# Designing a minibinder against a PTS EIIA domain

A histidine on a surface loop, the only one in the site, sits beside a stretch of leucine, valine and methionine side chains bordered by polar and charged residues. This surface belongs to the target, a PTS EIIA type-2 domain-containing protein from Alloiococcus otitis. The binder is a 66-residue miniprotein that meets it with two helices. Every structure and outcome here is a computed prediction, and none comes from an assay.

Target sequence: MADFKDLYRKDLILTSQANSKEAVLEEVAAILEDKDLVTSDFAAEIVKRESSYPTGLDLSVVNPDSPNVAIPHTEADYCKGQAIVYVKLDQEVTFHNMIKPEEDLAVKYLFMIINNQGGDQTNVLSDLMAFFTQPGNIDRLEELGDEEAVYQFLSGNN

Starting binder: QADDLSEEEVEEYLEAAARAVRKVEKNFEENGGGSEEDRRRARKIVTFVIRVMTTFFPDFVARRRQ

Modelled complex:
Amino acid sequence: MADFKDLYRKDLILTSQANSKEAVLEEVAAILEDKDLVTSDFAAEIVKRESSYPTGLDLSVVNPDSPNVAIPHTEADYCKGQAIVYVKLDQEVTFHNMIKPEEDLAVKYLFMIINNQGGDQTNVLSDLMAFFTQPGNIDRLEELGDEEAVYQFLSGNN
Amino acid sequence: QADDLSEEEVEEYLEAAARAVRKVEKNFEENGGGSEEDRRRARKIVTFVIRVMTTFFPDFVARRRQ
């Protein structure tokens, strides 16, 4: 069984100055295409999917002061590998709440799922939800200002 | 929707949801959840995880039908 922590890559611990969900998704997609991790159609498809099936997660249930996250993803046909892309947004960006799509949600972190293996997607989500709901984990990300430290934390080497 | 899922898809969903819930429960056991407030928060988190998994899984199935 592949451990989801192995899906993090040092070169996919990113920051972004984007001020819209479309802009950050397109920015990350370009990086992924350059690394041959996604097809040329991936950028358009992940933006389209986020519009139709929003992925914002309201973590206030875990900690009232918690920043929120999104988990953008699209079909396996657009992916050429398996990875989780971490993105810290310099400013909060509006996404929509996955379980209440009419609600705007200010998001500070993206965990974009790249998965060319259709059968493992729900296992990755299960592991991410455990991570997001473990008290202290998101707080730890807020404390880390260094990409290497973030990678060591997410990949379980610390 | 759930009514449209194959037996294999239902089994996949149930296993993933159960795994997520067990991990949340384990986290609360390890962090000491003795107070009523702690138990109430744990139940809210479990409910939240189930709602996320329930929303995510039909979205995954919808992609497979394209």
């Amino acid at each position: 069984m592949a451990d989801f922590k192995d899906l993090y890559r040092k070169d996919l611990i990113l920051t972004s100055q984007a001020n819209s969900k479309e802009a950050v998704l397109e920015e990350v997609a370009a990086i992924l295409e350059d690394k041959d991790l996604v097809t040329s159609d991936f950028a358009a498809e992940i933006v389209k999917r986020e519009s139709s099936y929003p992925t914002g997660l309201d973590l206030s249930v875990v900690n009232p002061d918690s920043p929120n996250v999104a988990i953008p993803h699209t079909e396996a046909d657009y992916c050429k590998g398996q990875a989780i892309v971490y993105v810290k947004l310099d400013q909060e960006v509006t996404f929509h709440n996955m379980i209440k799509p009419e609600e705007d949600l200010a998001v500070k972190y993206l965990f974009m799922i790249i998965n060319n293996q259709g059968g493992d997607q729900t296992n990755v989500l299960s592991d991410l939800m455990a991570f997001f709901t473990q008290p202290g984990n998101i707080d730890r990300l807020e404390e880390l200002g260094d990409e290497e430290a973030v990678y060591q934390f997410l990949s379980g080497n610390n | 929707q759930a009514d449209d899922l194959s037996e294999e898809e239902v089994e996949e969903y149930l296993e993933a949801a159960a795994r997520a819930v067990r991990k949340v429960e384990k986290n609360f056991e390890e962090n000491g959840g003795g107070s009523e407030e702690d138990r109430r928060r744990a139940r809210k988190i479990v409910t939240f995880v189930i709602r996320v998994m329930t929303t995510f899984f039909p979205d995954f199935v919808a992609r497979r039908r394209q």

Each round makes several swaps in the template, meaning the best design so far, and is judged against it. Swaps always refer to binder residues.

## Helix 1 and the far end of helix 2

Round 1 combines A16I and K44F, and the design ranks worse. In the template, binder A16 lies against target T122 and makes a backbone hydrogen bond to S126, while binder K44 only grazes target V61. The variant has no reliable pose. A branched isoleucine may crowd the close approach of helix 1, though the new phenylalanine could also be responsible.

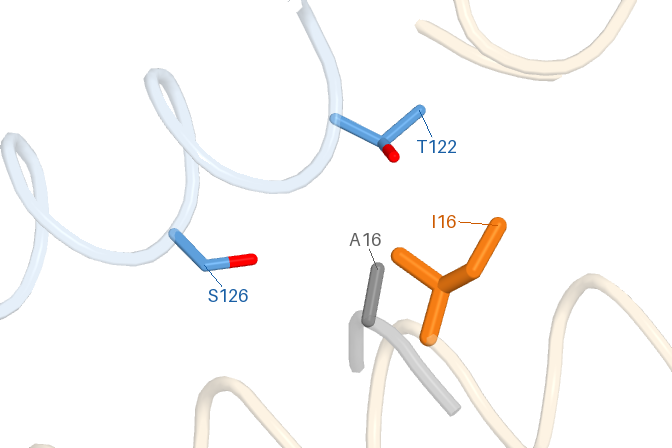
The A16I swap beside target T122 and S126, with the old side chain in gray, the new one in orange and target residues in blue. Dashes in these pictures mark polar contacts in a single prediction; the text counts only contacts that most of the models share.

With A17T and R63V in round 2, predicted binding is stronger. Binder position 17 has no lasting target contact either way. Binder R63 sits against target R49 and E75, which puts two positive charges close together. Valine keeps those neighbours and adds target Y53, so relief of the repulsion is a plausible explanation. Both swaps enter the template.

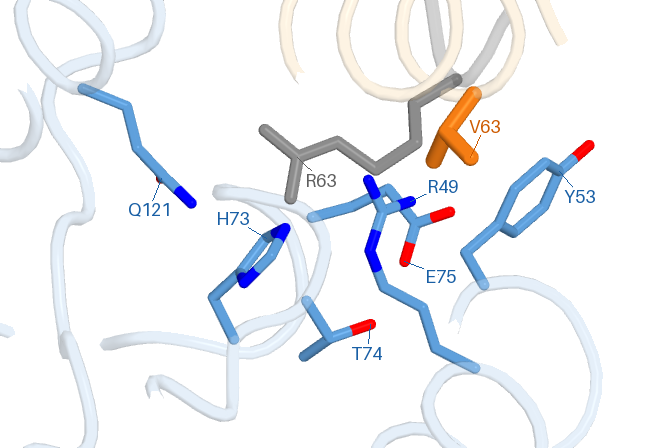
R63V near target R49, Y53 and E75.

Round 3 tries R19Q and F28N, and the design ranks about level. Binder R19 gives up its salt bridge to target D127 for a glutamine that skims S126, and position 28 loses a faint touch on target P135. A new salt bridge between binder D59 and target R49 may offset the loss. The template is unchanged.

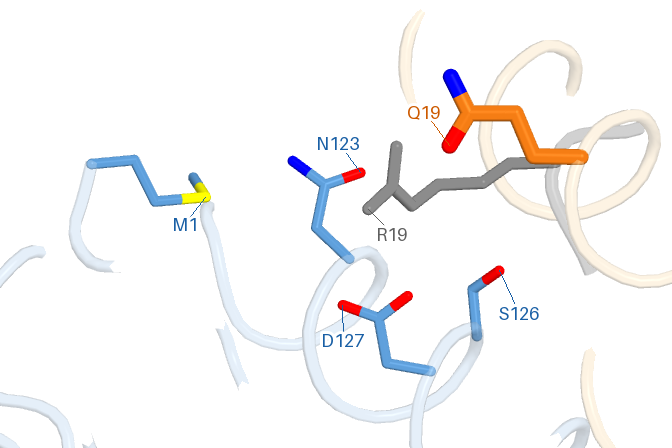
R19Q with target N123, S126 and D127.

## The middle of helix 2 and its surroundings

N27T, V49S, R51Y and T55I make up round 4, which scores far below the template. The original residues all contact the target: N27 at Q134, V49 at M129, R51 at I99, and T55 at M98 and I99. No dependable pose emerges for the variant. Serine is a poor chemical partner for methionine, but the loss cannot be assigned to any one swap.

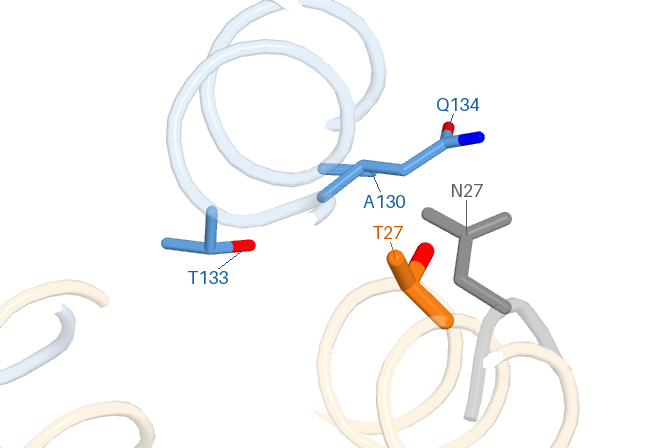
N27T next to target A130, T133 and Q134.

In round 5, N31L and F48V, the modelled interface deteriorates. The ring of binder F48 spans target L59, V61, I99, M129 and T133, whereas valine scarcely reaches V61. Binder L31 picks up target P135, and smaller contacts shift along helix 2. The likeliest reading is that these gains cannot replace a large side chain covering a hydrophobic patch.

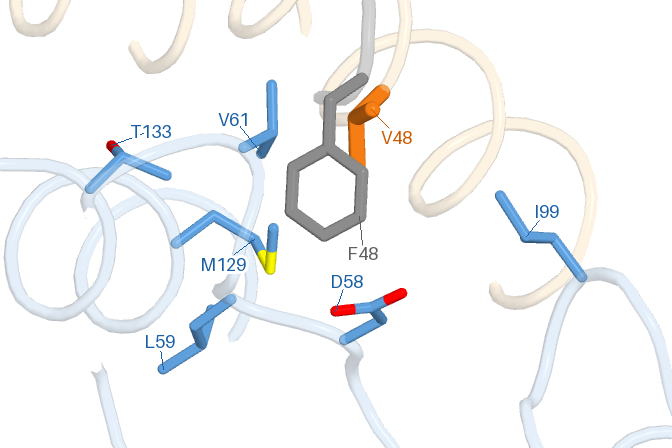
F48V among target L59, V61, I99, M129 and T133.

Round 6 brings A2L, G33A and F60N, and the result ranks higher. Binder positions 2 and 33 are in loops and stay clear of the target. Binder F60 rests on the polar target residues Q121 and T122, while the asparagine that replaces it forms a hydrogen bond to target R49. A polar group seems to suit this edge, although the loop swaps may contribute. All three are carried forward.

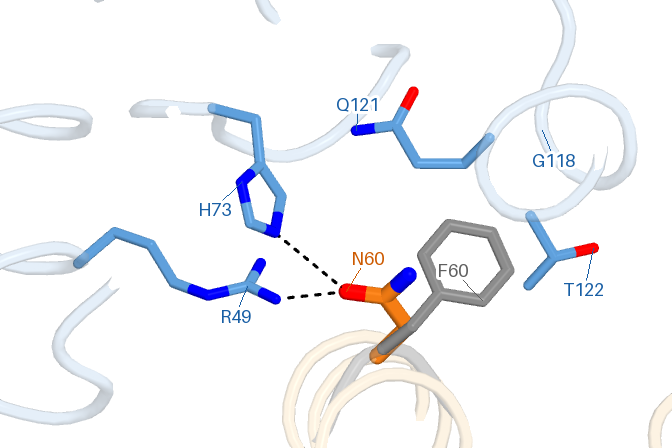
F60N with target R49, Q121 and T122.

After L5A, R51T and F57V in round 7, predicted binding is weaker. Binder position 5 is off the interface, and T51 keeps the contact with target I99. V57 retains only a trace of the phenylalanine's contact with target T122. Binder F56 also leaves target M98, and binder N27 trades a hydrogen bond to the backbone of target A130 for one to Q134. These mixed changes do not identify a cause.

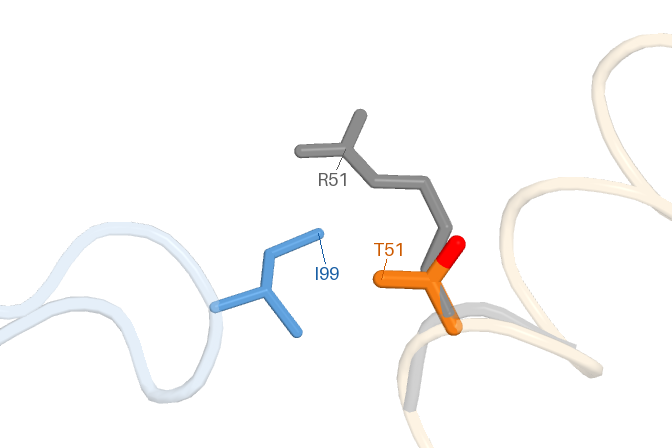
R51T beside target I99.

Round 8 pairs R19L with F57Q and ranks lower. In this template binder R19 hydrogen-bonds to target N123, which leucine cannot do, and L19 just brushes target S126. Binder Q57 still lies against target T122. The lost polar contact is the more visible cost, though the glutamine in round 3 shows that arginine is not always required.

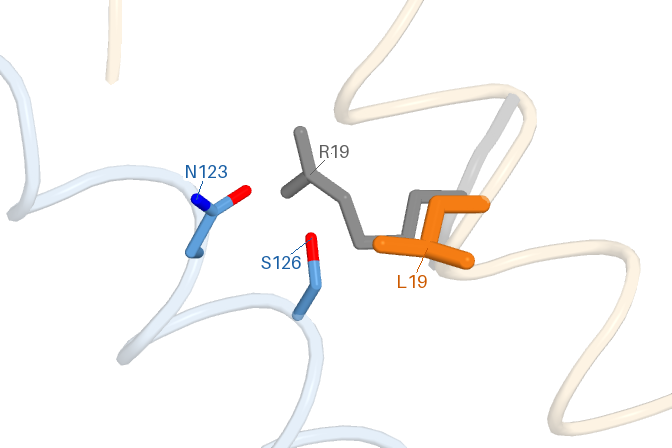
R19L near target N123 and S126.

The swaps in round 9 are R41E, F48L, V52S and F57L, and the design ranks far worse. In the template, binder R41 donates hydrogen bonds to the backbone of target V61 and V62, and binder V52 nestles among target L57, L125 and M129. The variant cannot be placed with confidence. Glutamate lacks the arginine's donors, and shrinking both 48 and 52 probably leaves the hydrophobic patch poorly covered.

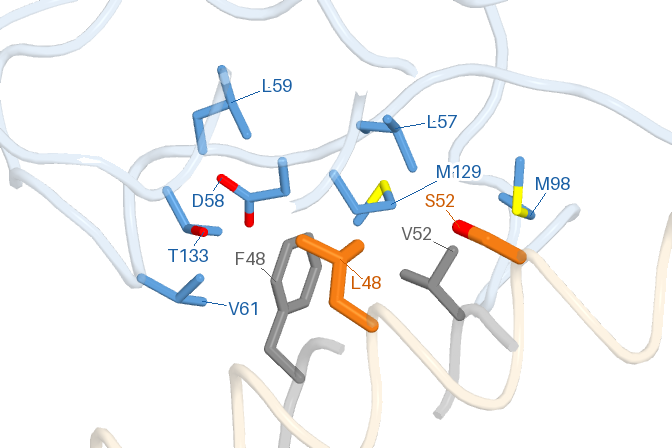
F48L and V52S facing target L57, L59, V61 and M129.

Round 10 tests N27G, R41Q, F48Q and R64E, with much weaker predicted binding. Binder R64 has no persistent target contact, but the other three do. Glycine removes the side chain that binder N27 offers to target A130 and Q134, and position 41 loses its charge and some reach. Glutamine at 48 would bring a polar amide to a largely nonpolar surface. The pose is uncertain, so these explanations are inferences from the template.

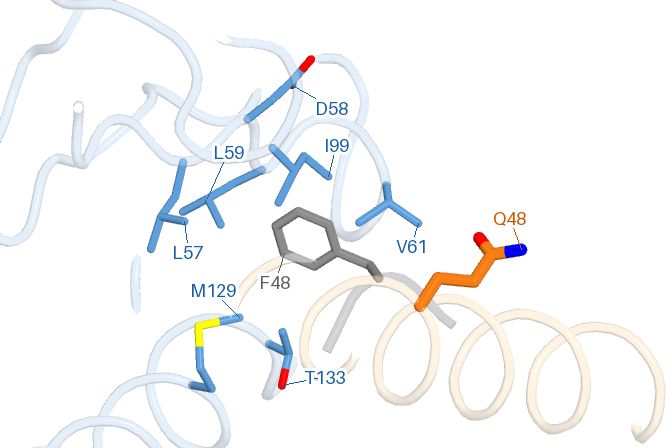
F48Q with target L59, V61, I99 and M129, with the variant laid onto the earlier design's pose.

With A20H and V52A in round 11, the modelled interface deteriorates sharply. Binder H20 keeps the alanine's contact with target S126, hydrogen-bonds to its backbone and reaches M129. Binder A52 loses the valine's hold on target L57 and L125 and only grazes M98, I99 and M129. Binder V49 also comes off target M129. A gap at 52 is a likely cause, and the bulkier histidine may disturb the fit as well.

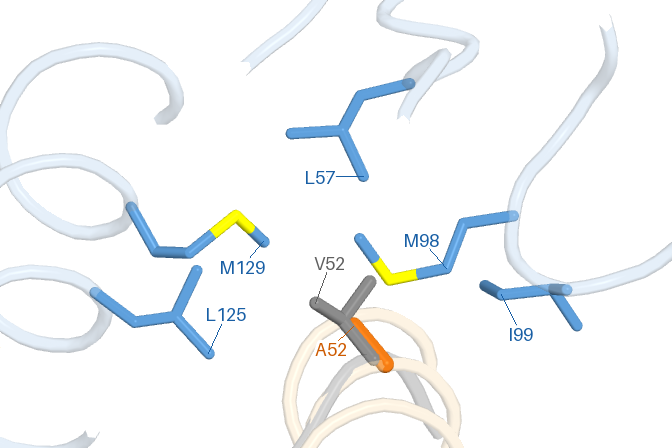
V52A amid target L57, M98, I99, L125 and M129.

## The rim and the flanking hydrophobic contacts

Round 12 introduces E12Y, R51I, F57T and N60K, and it ranks far lower. Binder Y12 makes no stable contact, I51 stays on target I99, and T57 drifts off target T122. Binder K60 gains a salt bridge to target E75 but gives up the hydrogen bond to R49. Binder D59 and V63 lose target Y53 and R49 respectively, suggesting that the new charge pair does not make up for a loosened end of helix 2.

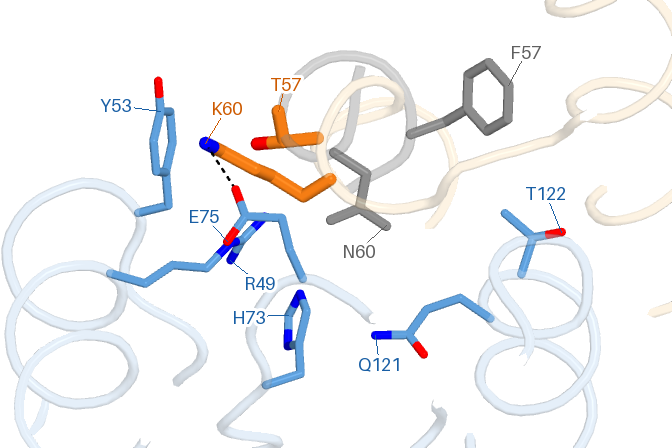
N60K and F57T near target R49, Y53, E75 and T122.

A16S, V24Y, F48S and N60L, in round 13, score far below the template. The model finds no trustworthy pose. Serine removes the ring of binder F48, and leucine at 60 cannot hydrogen-bond to target R49 through its side chain. Tyrosine adds bulk at 24, where valine only skims target A130 and T133, and S16 adds a hydroxyl near target S126. Any of these could contribute.

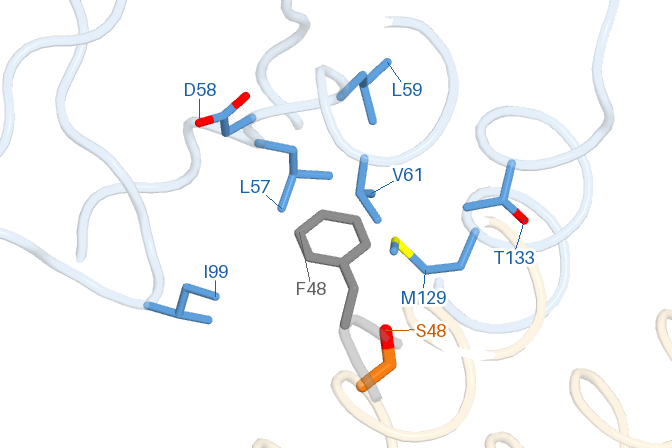
F48S with target L59, V61, I99 and M129, with the variant overlaid on the earlier design's pose.

For R19I, N31Q and I45L in round 14, predicted binding is far weaker. Isoleucine at 19 cannot keep the hydrogen bond to target N123, while binder N31 has only a marginal contact with target Q134 to lose. Binder I45 fits against target V61, V62 and T133, and leucine branches differently despite being the same size. Shape may matter here, but the variant's pose is too uncertain to confirm it.

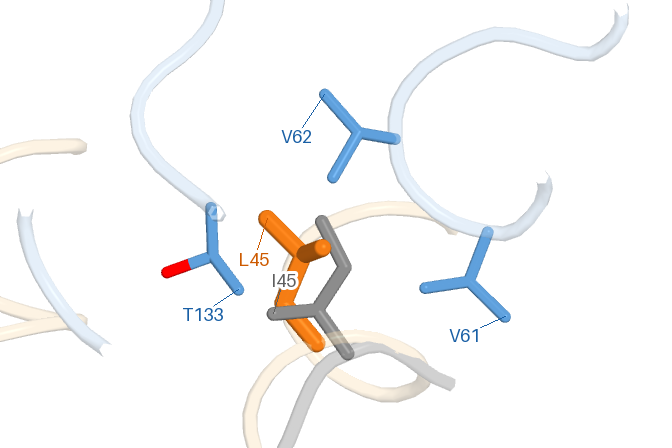
I45L beside target V61, V62 and T133.

Round 15 makes the swaps K44R, V49F, V63F and R64V, and ranks much worse. Binder positions 44 and 64 remain peripheral. Binder F49 extends beyond target M129 to A130 and T133, and F63 trades target Y53 for T74. Meanwhile binder F56 loses target T122 and N60 loses its hydrogen bond to target R49. The larger rings may gain their own contacts by shifting the rest of the helix.

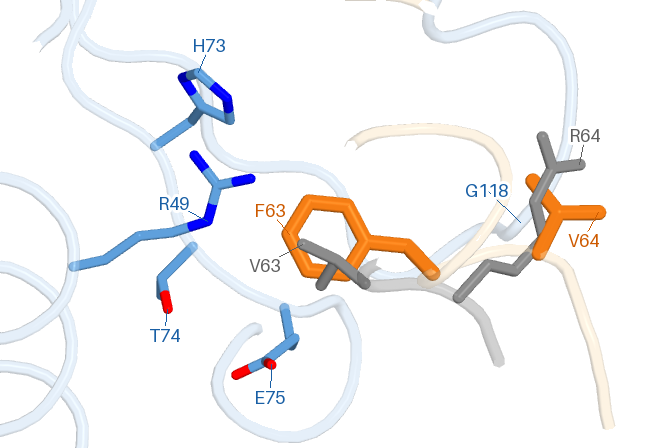
V63F and R64V near target R49, T74 and E75, with the old binder laid onto the new pose.

## Outlying positions and the edges of both helices

Round 16 changes the binder by E12N, K26E and I50R, and the design ranks lower. Only E12 touches the target at all, faintly at G119, and none of the new residues holds a contact. The contacts do not explain the result. An effect on the binder's own fold is possible.

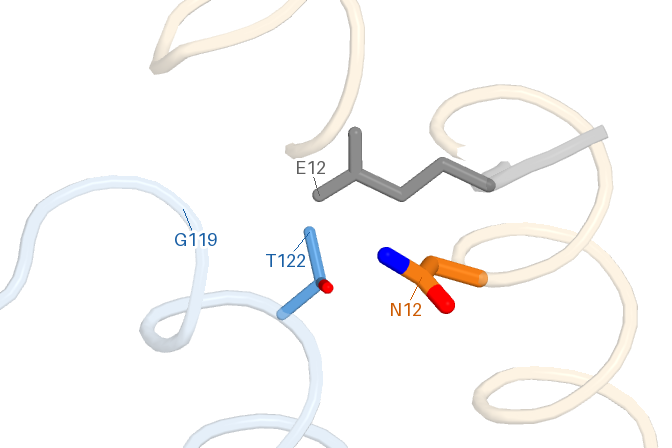
E12N near target G119 and T122.

With L14E, R51T, F57V and P58A in round 17, the modelled interface improves. Binder positions 14 and 58 make no lasting contact, T51 keeps target I99, and V57 only grazes target T122. Binder A20 gains a backbone hydrogen bond to target S126, M53 also meets S126, and A62 reaches target Y53. The contacts from binder N27 to target A130 and from F56 to target M98 are lost.

R51T and F57V also appear in round 7, on the same template, so the difference lies in having L14E and P58A instead of L5A. Removing a proline may let helix 2 run more regularly, but no variant isolates that effect. All four swaps join the template.

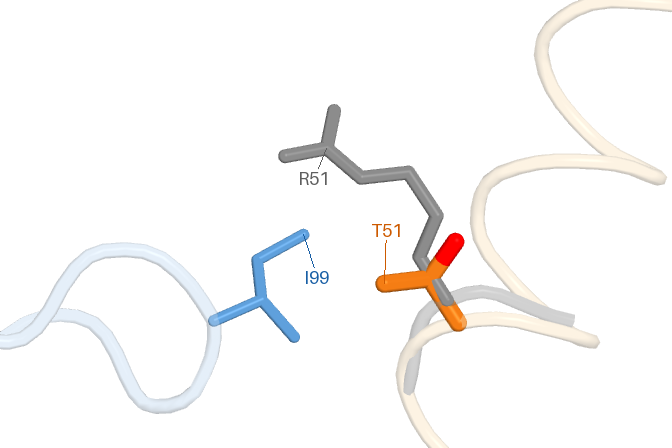
R51T against target I99.

Round 18 applies E12R, A16L, T51I and D59I, and scores below the template. Binder R12 barely reaches target N123, while I51 and I59 keep target I99 and Y53. Binder L16 holds the alanine's contacts and adds target N123. However, binder A20 loses its hydrogen bond to target S126, V49 leaves target M129, and M53 leaves target T122. Extra bulk at 16 may nudge the helices out of place, which would also fit round 1.

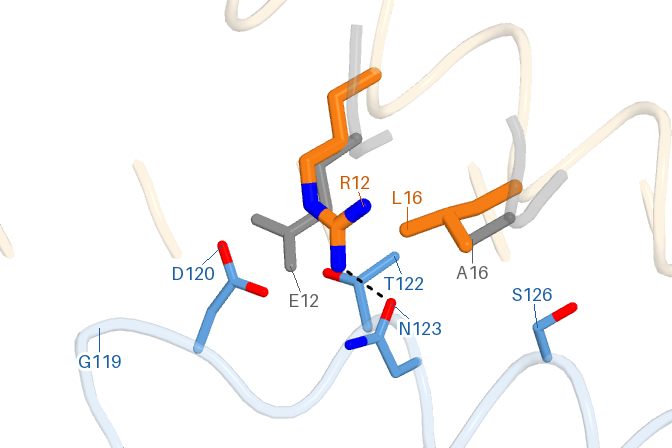
A16L and E12R with target G119, T122, N123 and S126.

## The resulting interface

The best design is the one from round 17, carrying A2L, L14E, A17T, G33A, R51T, F57V, P58A, F60N and R63V. It ranks far better than the starting binder, and its predicted interface is confident.

Final binder: QLDDLSEEEVEEYEEATARAVRKVEKNFEENGAGSEEDRRRARKIVTFVITVMTTFVADNVAVRRQ

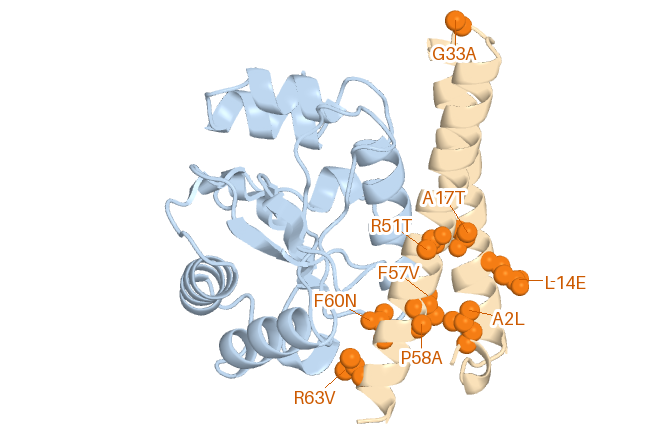
The whole final complex, with the target in pale blue, the binder in pale orange and side chains that differ from the start as orange spheres.

## What this target wants

The predictions favor a closely fitted hydrophobic face on binder helix 2. A large aromatic at 48 covers target L59, V61, I99 and M129, with the branched I45, V49 and V52 around it. Every design that alters one of these four ranks lower, though always alongside other swaps. Binder M53 and F56, never varied, extend the face to target L125 and H73.

On binder helix 1, the predictions favor alanines at 16 and 20, close to target S126. Polar side chains suit 19, 23 and 27, with R19 and K23 pairing with target D127. Near target R49 and Y53, the preferred combination is a neutral hydrogen-bonding residue at binder position 60 and a compact nonpolar one at 63.

The changes to avoid are smaller or polar side chains in the hydrophobic centre, added bulk where the helices approach the target closely, and positive charge beside target R49. A new contact is worth little if it displaces existing ones, and positions away from the target can still change the ranking.